The starting design is a nanobody (VHH) of 117 residues, and its target is a lipoprotein from Chromobacteriaceae, possibly just one domain of it.

Target sequence: MKKLAALAVLPLIACSKFHGETWTATKDMPAFEQANDDLRNPVFTIKQGEACTPLDESVQKVYAYTKVRCSNKEGWVVDDAFQK

Starting nanobody: QVQLVESGGGLVQPGGSLRLSCAASRSFSRFWLLGWYRQAPGKERESVASHFLGGKQPYADSVKGRFTISRDNAKNTVYLQMNSLKPEDTAVYYCTTFDFASAELSWGQGTQVTVSS

Modelled complex:
Amino acid sequence: MKKLAALAVLPLIACSKFHGETWTATKDMPAFEQANDDLRNPVFTIKQGEACTPLDESVQKVYAYTKVRCSNKEGWVVDDAFQK
Amino acid sequence: QVQLVESGGGLVQPGGSLRLSCAASRSFSRFWLLGWYRQAPGKERESVASHFLGGKQPYADSVKGRFTISRDNAKNTVYLQMNSLKPEDTAVYYCTTFDFASAELSWGQGTQVTVSS
Repeated sequence: MKKLAALAVLPLIACSKFHGETWTATKDMPAFEQANDDLRNPVFTIKQGEACTPLDESVQKVYAYTKVRCSNKEGWVVDDAFQK
Repeated sequence: QVQLVESGGGLVQPGGSLRLSCAASRSFSRFWLLGWYRQAPGKERESVASHFLGGKQPYADSVKGRFTISRDNAKNTVYLQMNSLKPEDTAVYYCTTFDFASAELSWGQGTQVTVSS
């Protein structure tokens, strides 16, 4: 059994498609801690009219998630409803 | 809180069909999510089909093309039509809804679907 020589894992260079845009919520949306196809435990609710910044996307087996920051909170949303 | 009652489960042979129903105790026309999850013995609960308020209806890859979610707002009922059933579909099926007022998912008691020859 070898102790790991430190593999320099080159992090995937994430080409973010988001550049600090402001999206405005067009309806209330729950936001989730993880993009894992589990919608059991929202961590906060985005209110209609709230301004959020998109940060990332993750396509899972069932749901396509978008990560957003709204004020000082971050979370993953499905079926996002924003004016972009 | 909304109460959810599932029905329509049972024993069916492979290749057969079942239609699950989930009756809600009040109007769900404005609920963000109407959905079906399932849990097989020894496995984690997984999403099967969803009907979002915005109209999208995602399905798990394992059921796509065989299962169809639909809703009847006048009856406050959501359905799961399951065709071409396989033994792998054997599970307890749960109806779920999300209501912004409670900020929580509501769950039914579950209905057993068994696919076996």

Numbering runs sequentially along each chain, not by an antibody scheme. Every structure and outcome here comes from computation, not from measured binding.

The nanobody's W32, in CDR1, rests against target P30, F32, L39 and V78. Its framework S47 and CDR2 residues S50, F52 and P58 gather around target Y63, with both serines hydrogen bonding to it. In CDR3, F98 and F100 flank target P30, while L105 lies on target L39 and R40. Each trial makes substitutions in the nanobody and is compared with the baseline, the best design so far.

In CDR3, F100 lies on target D28, M29, P30 and T45, while A103 only grazes target P42. What does F100->L + A103->M do to the interaction?

Prediction: It tightens it, and both substitutions enter the baseline. L100 keeps the same contacts except T45, and M103 settles on target P42 and F44. Methionine's long, flexible side chain plausibly covers nonpolar surface that alanine cannot reach, though the two effects are not separated.

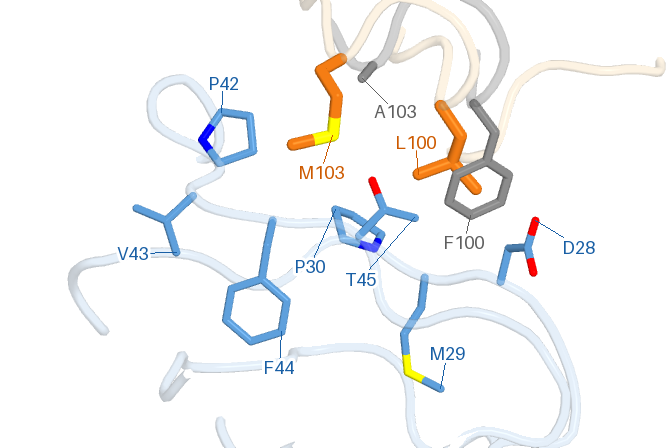
F100->L + A103->M near target D28, M29, P30, P42, F44 and T45, with old side chains gray, new ones orange and target residues blue. Only one of the repeated predictions is pictured each time, with dashes for its possible hydrogen bonds; the text goes by what most predictions agree on, which may be fewer bonds.

L100 now covers target D28, M29 and P30. Is the L100->G variant an improvement over the baseline?

Prediction: No, it is a large step backward, with no reliable bound pose. Glycine removes the side chain and makes the backbone more flexible, so this patch probably needs nonpolar bulk to hold CDR3 in place.

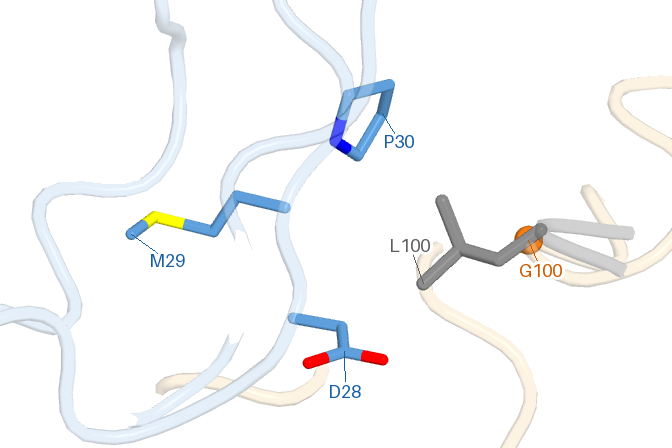
L100->G beside target D28, M29 and P30.

In CDR2, P58 rests on target Y63. Nearby, L53 brushes target K27, K56 target V78 and D80, and Y59 target K61 and V62. Does L53->M + K56->Y + P58->M + Y59->V leave the target bound more firmly?

Prediction: No, less firmly. M58 lies on target Y63 and A64, but the other three remain peripheral, and the light contacts with target D80 and K61 disappear. The contacts single out no cause.

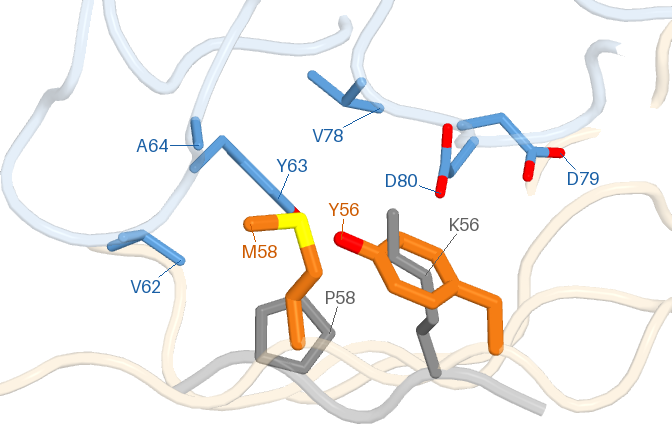
P58->M and K56->Y near target Y63, A64, V78 and D80.

F52 sits against target Y63 and V78, P58 against Y63, L100 against D28 through P30, and L105 against R40. Is binding gained or reduced with F52->H + P58->F + L100->I + L105->M?

Prediction: Greatly reduced, and no dependable pose emerges. Histidine makes position 52 more polar and isoleucine moves the branch at 100 nearer the backbone. Either might disturb packing, but four contact residues change at once.

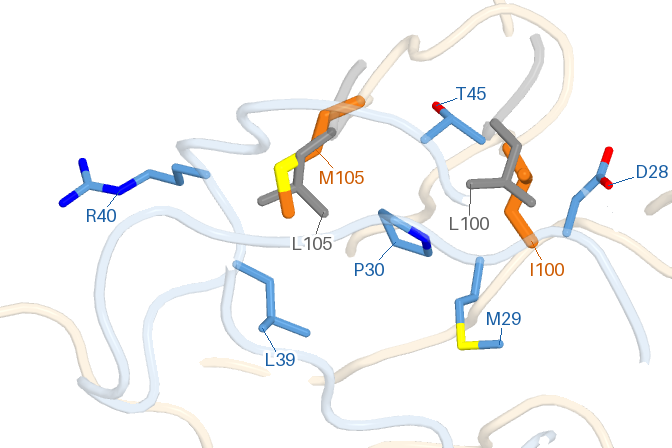
L100->I and L105->M laid onto the baseline's pose, near target D28, M29, P30, L39 and R40.

K56 makes only glancing contact with target V78 and D80. Is K56->R affinity-enhancing, affinity-reducing or neutral?

Prediction: Neutral, so the baseline stays. R56 forms a salt bridge with target D79, and the nanobody's F52 also moves against that aspartate. However, W32 loses its packing and hydrogen bond there, so the new contacts may simply replace old ones.

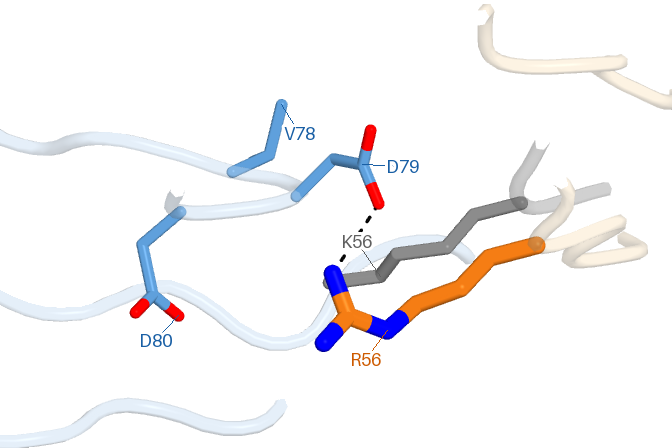
K56->R beside target V78, D79 and D80.

Y59 skims target K61 and V62, and L100 covers target D28 through P30. What does Y59->G + L100->F do to the strength of the complex?

Prediction: It weakens it severely, leaving no trustworthy pose. The starting design binds in the model with phenylalanine at 100, so that ring alone is an unlikely explanation. Glycine at 59 may unsettle the end of CDR2, but it is not tested alone.

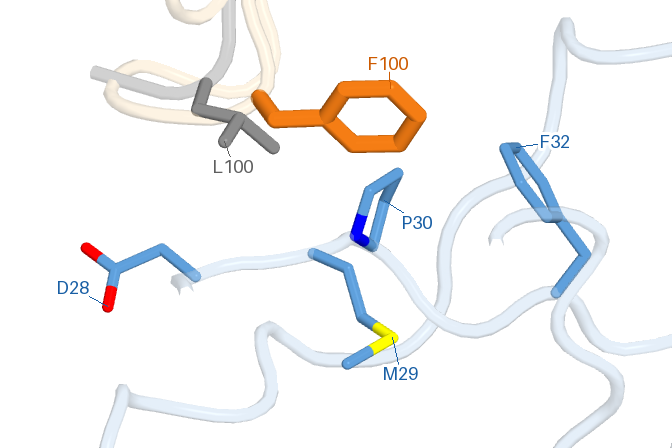
L100->F near target D28, M29, P30 and F32.

W32 contacts target P30, F32, L39 and V78 and hydrogen bonds to D79. S50 bonds to target Y63, K56 grazes target V78 and D80, and F98 lies on target P30, F32 and P42. How does W32->I + S50->Q + K56->T + F98->Y affect the interaction?

Prediction: It loosens it drastically, and the model cannot place the nanobody with confidence. Isoleucine offers neither tryptophan's broad ring nor its hydrogen bond donor, and tyrosine brings a hydroxyl to a nonpolar patch. Both are plausible causes among the four substitutions.

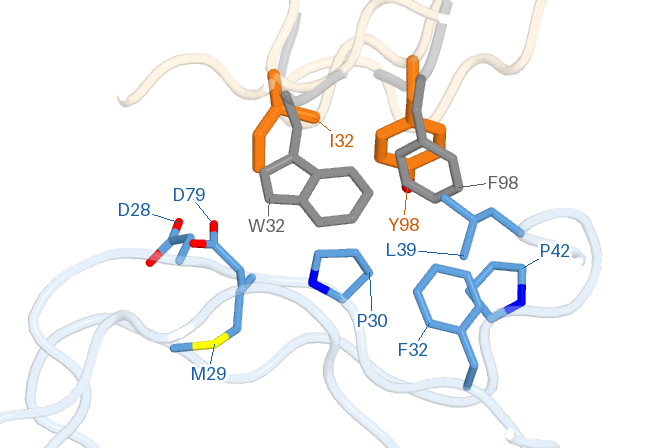
W32->I and F98->Y laid onto the baseline's pose, near target P30, F32, L39, P42 and D79.

S50, in CDR2, both touches and hydrogen bonds to target Y63. Does S50->G improve on the baseline?

Prediction: No, it is on par and is not kept. G50 hardly reaches target Y63, and W32 loses target L39 and D79. In exchange, the nanobody's Y37 bonds to the backbone of target D37, while F52 and K56 engage target D79. This rearrangement seems to make the serine dispensable.

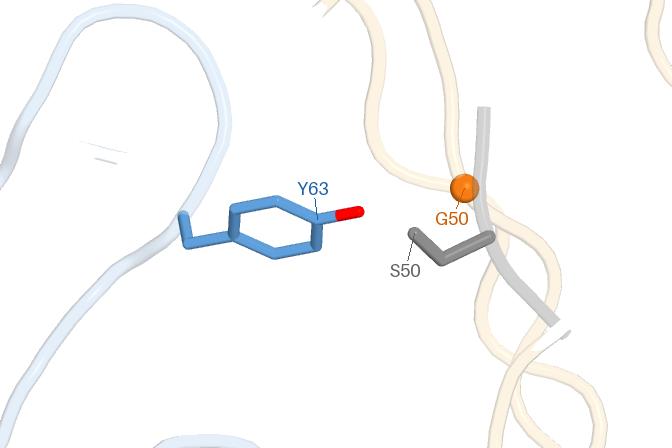
S50->G beside target Y63.

The ring of F52, in CDR2, lies against target Y63 and V78. Would F52->V hold the target more firmly than the baseline does?

Prediction: No, far less firmly. V52 merely brushes target D79, and the nanobody's S47 stops packing against target Y63, although the backbone of L53 gains a hydrogen bond to target K27. Valine may be too small for the space the ring leaves.

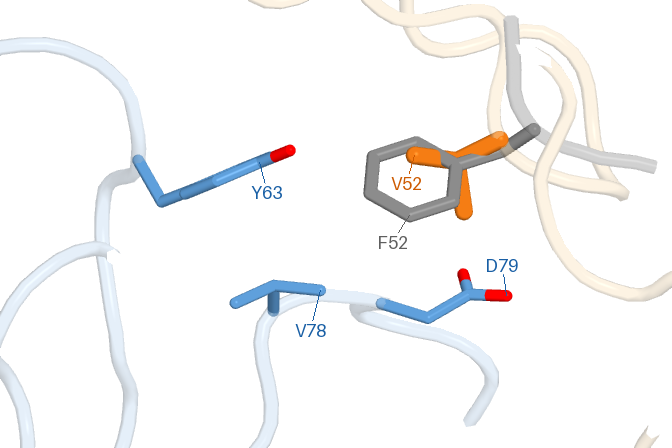
F52->V near target Y63, V78 and D79.

Starting again from F52 on target Y63 and V78, is binding gained or reduced with F52->I?

Prediction: Gained, by a large margin, and I52 joins the baseline. It lightly touches target K27, V78 and D79. The L53 backbone bond to target K27 appears here too, and S47 keeps its packing. Isoleucine's extra carbon may fill the space better than valine does, but these faint contacts do not explain so large a difference.

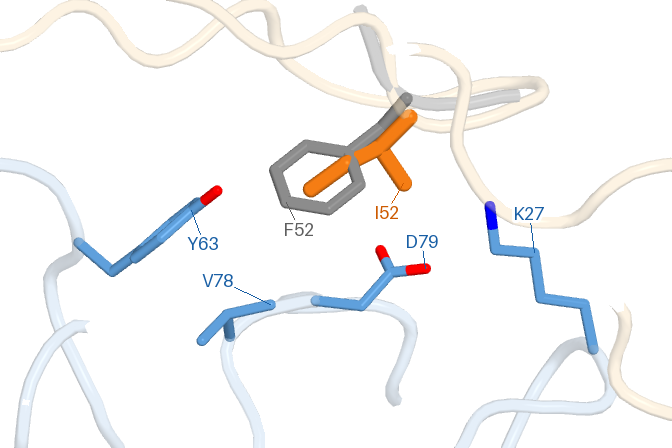
F52->I near target K27, Y63, V78 and D79.

In CDR2, G54 just reaches target K27 and P58 rests on target Y63. How would you classify G54->T + P58->F for affinity?

Prediction: Strongly affinity-reducing. F58 still lies on target Y63, and T54 grazes target K27 and D79. The nanobody's L33 gains target L39 and L100 gains T45, but S47 stops packing on Y63, L53 loses its bond to K27, and F98 leaves F32. Two larger side chains together may shift the whole fit.

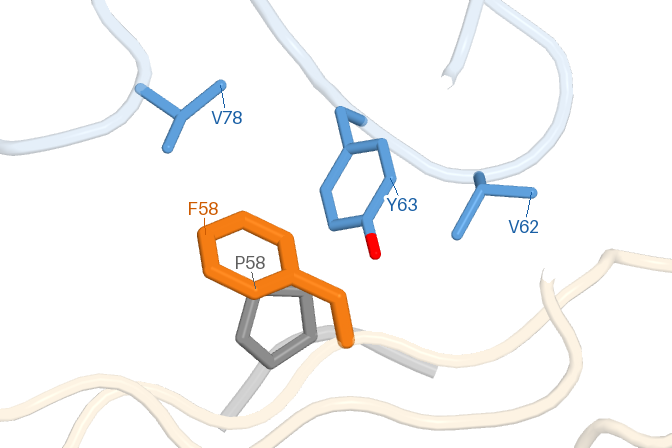
P58->F near target V62, Y63 and V78.

I52 lightly meets target K27, V78 and D79, while F98 covers target P30, F32 and P42. What does I52->N + F98->L do to the strength of the complex?

Prediction: It weakens it greatly, and no convincing pose remains. Asparagine makes position 52 polar, and leucine removes a flat ring from a patch of proline and phenylalanine. Either could be responsible.

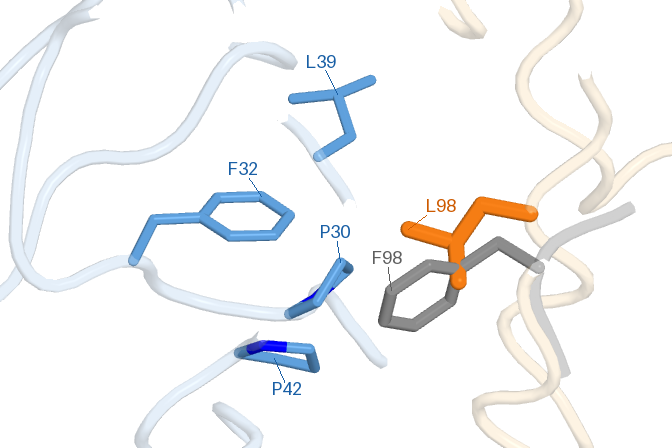
F98->L near target P30, F32, L39 and P42.

Neither F28 in CDR1 nor Q57 in CDR2 makes lasting contact with the target. What does F28->L + Q57->I do to the interaction?

Prediction: Nothing notable; the interaction holds and the baseline stays. The new residues also stay clear of the target, which probably explains the tolerance.

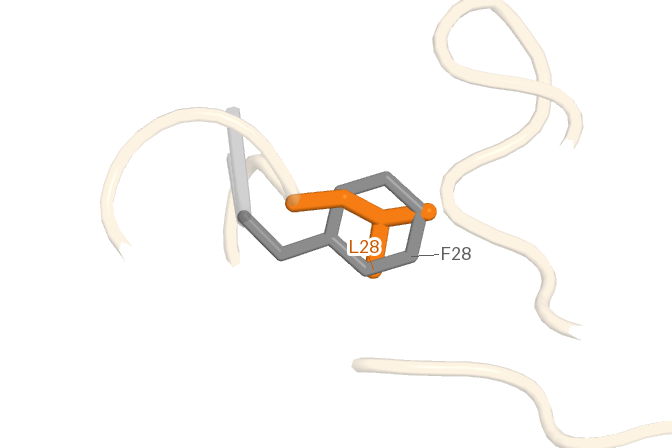
F28->L, with no target residue close enough to be drawn.

F28 is away from the target, and G54 skims target K27. Is the F28->L + G54->T variant an improvement?

Prediction: No, it is level with the baseline, which stays. L28 remains out of contact. T54 presses against target K27 and D79 and hydrogen bonds to the aspartate, perhaps offsetting the loss of the L53 backbone bond to target K27. Threonine at 54 therefore seems insufficient to explain the earlier drop alongside F58.

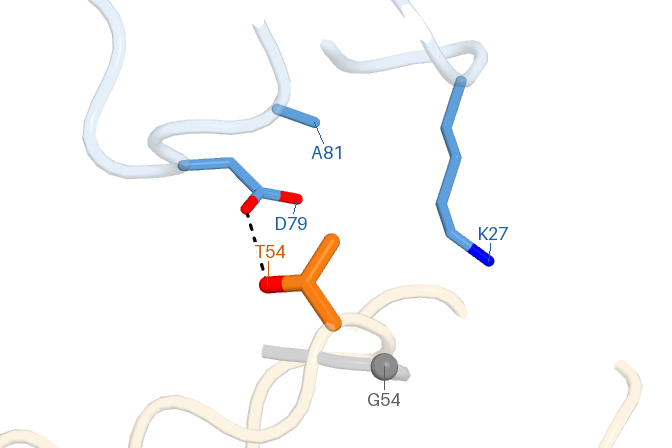
G54->T near target K27, D79 and A81.

W32 spans target P30, F32, L39, V78 and D79, hydrogen bonding to the last, and M103 lies along target P30, P42, F44 and T45. Does W32->N + M103->L leave the target bound more firmly?

Prediction: No, much less firmly, with no credible pose. Asparagine can donate a hydrogen bond but cannot cover the same nonpolar surface. Losing the tryptophan is the likelier cause, though branched leucine may also fit less well than methionine.

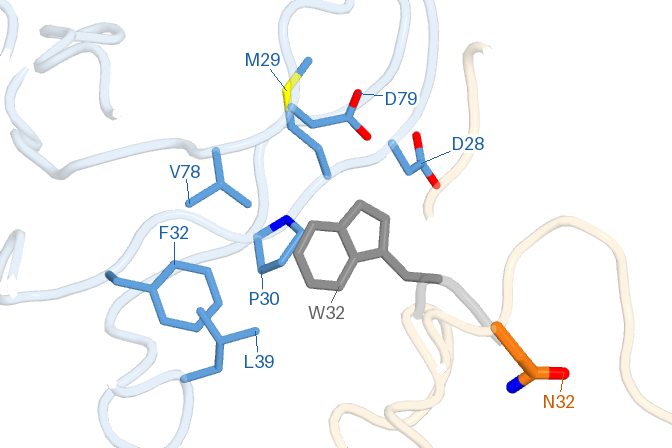
W32->N laid onto the baseline's pose, near target P30, F32, L39, V78 and D79.

L33, in CDR1, brushes target L39 and Y63. L53 bonds through its backbone to target K27, P58 rests on target Y63, and S102 in CDR3 has no stable contact. Is binding gained or reduced with L33->G + L53->S + P58->F + S102->E?

Prediction: Gained, and all four enter the baseline. S53 keeps the backbone bond and adds a side-chain bond to target K27, F58 lies on target Y63, and G33 and E102 make no lasting contact. The nanobody's S47 trades target Y63 for the backbone of D37, Y37 bonds to target D38, and L105 gains target L39. Removing the leucine at 33 may allow a fit that suits F58, but no substitution can be credited alone.

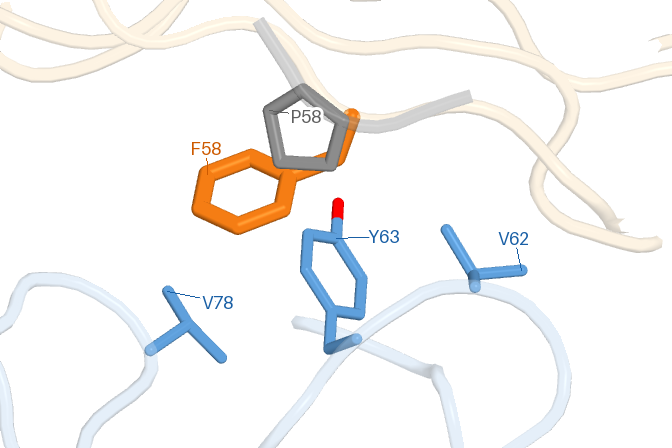
P58->F beside target V62, Y63 and V78.

The best design overall carries L33->G + F52->I + L53->S + P58->F + F100->L + S102->E + A103->M. It is predicted to bind far better than the start, with a confidently modelled interface.

Final nanobody: QVQLVESGGGLVQPGGSLRLSCAASRSFSRFWGLGWYRQAPGKERESVASHISGGKQFYADSVKGRFTISRDNAKNTVYLQMNSLKPEDTAVYYCTTFDLAEMELSWGQGTQVTVSS

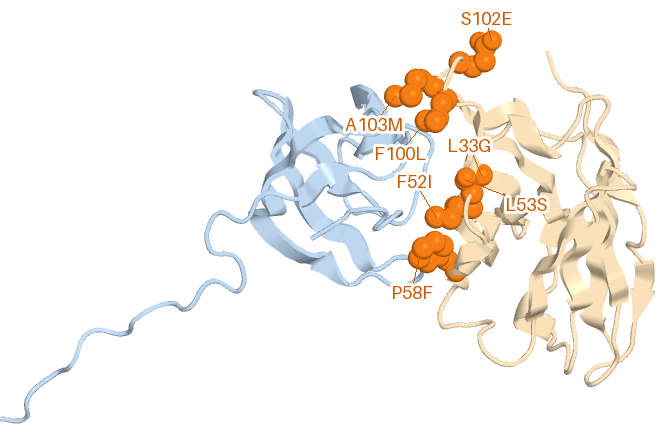
The final complex, with the target pale blue, the nanobody pale orange and side chains that differ from the start as orange spheres.

What does this target want from a binder? The predictions favor a nonpolar core over target P30, F32, P42 and F44. The nanobody supplies it with tryptophan at 32, which also bonds to target D79, phenylalanine at 98, leucine at 100 and methionine at 103. L105 extends the cover to target L39 and R40.

In CDR2, they favor isoleucine at 52, the clearest single gain, beside target D79. The best design also has serine at 53 bonding to target K27, and S50 and F58 meeting target Y63, although the serine at 50 appears replaceable and F58 appears to depend on its context. Its framework Y37, S47 and D61 add hydrogen bonds to target D37 through L39 and to K61.

The predictions argue against glycine at 100 and valine at 52. Polar residues at 52 and replacements for W32 or F98 also fare badly, though only ever tested with other substitutions. An extra salt bridge or hydrogen bond to target D79 brings no predicted gain where it comes at the cost of an existing bond.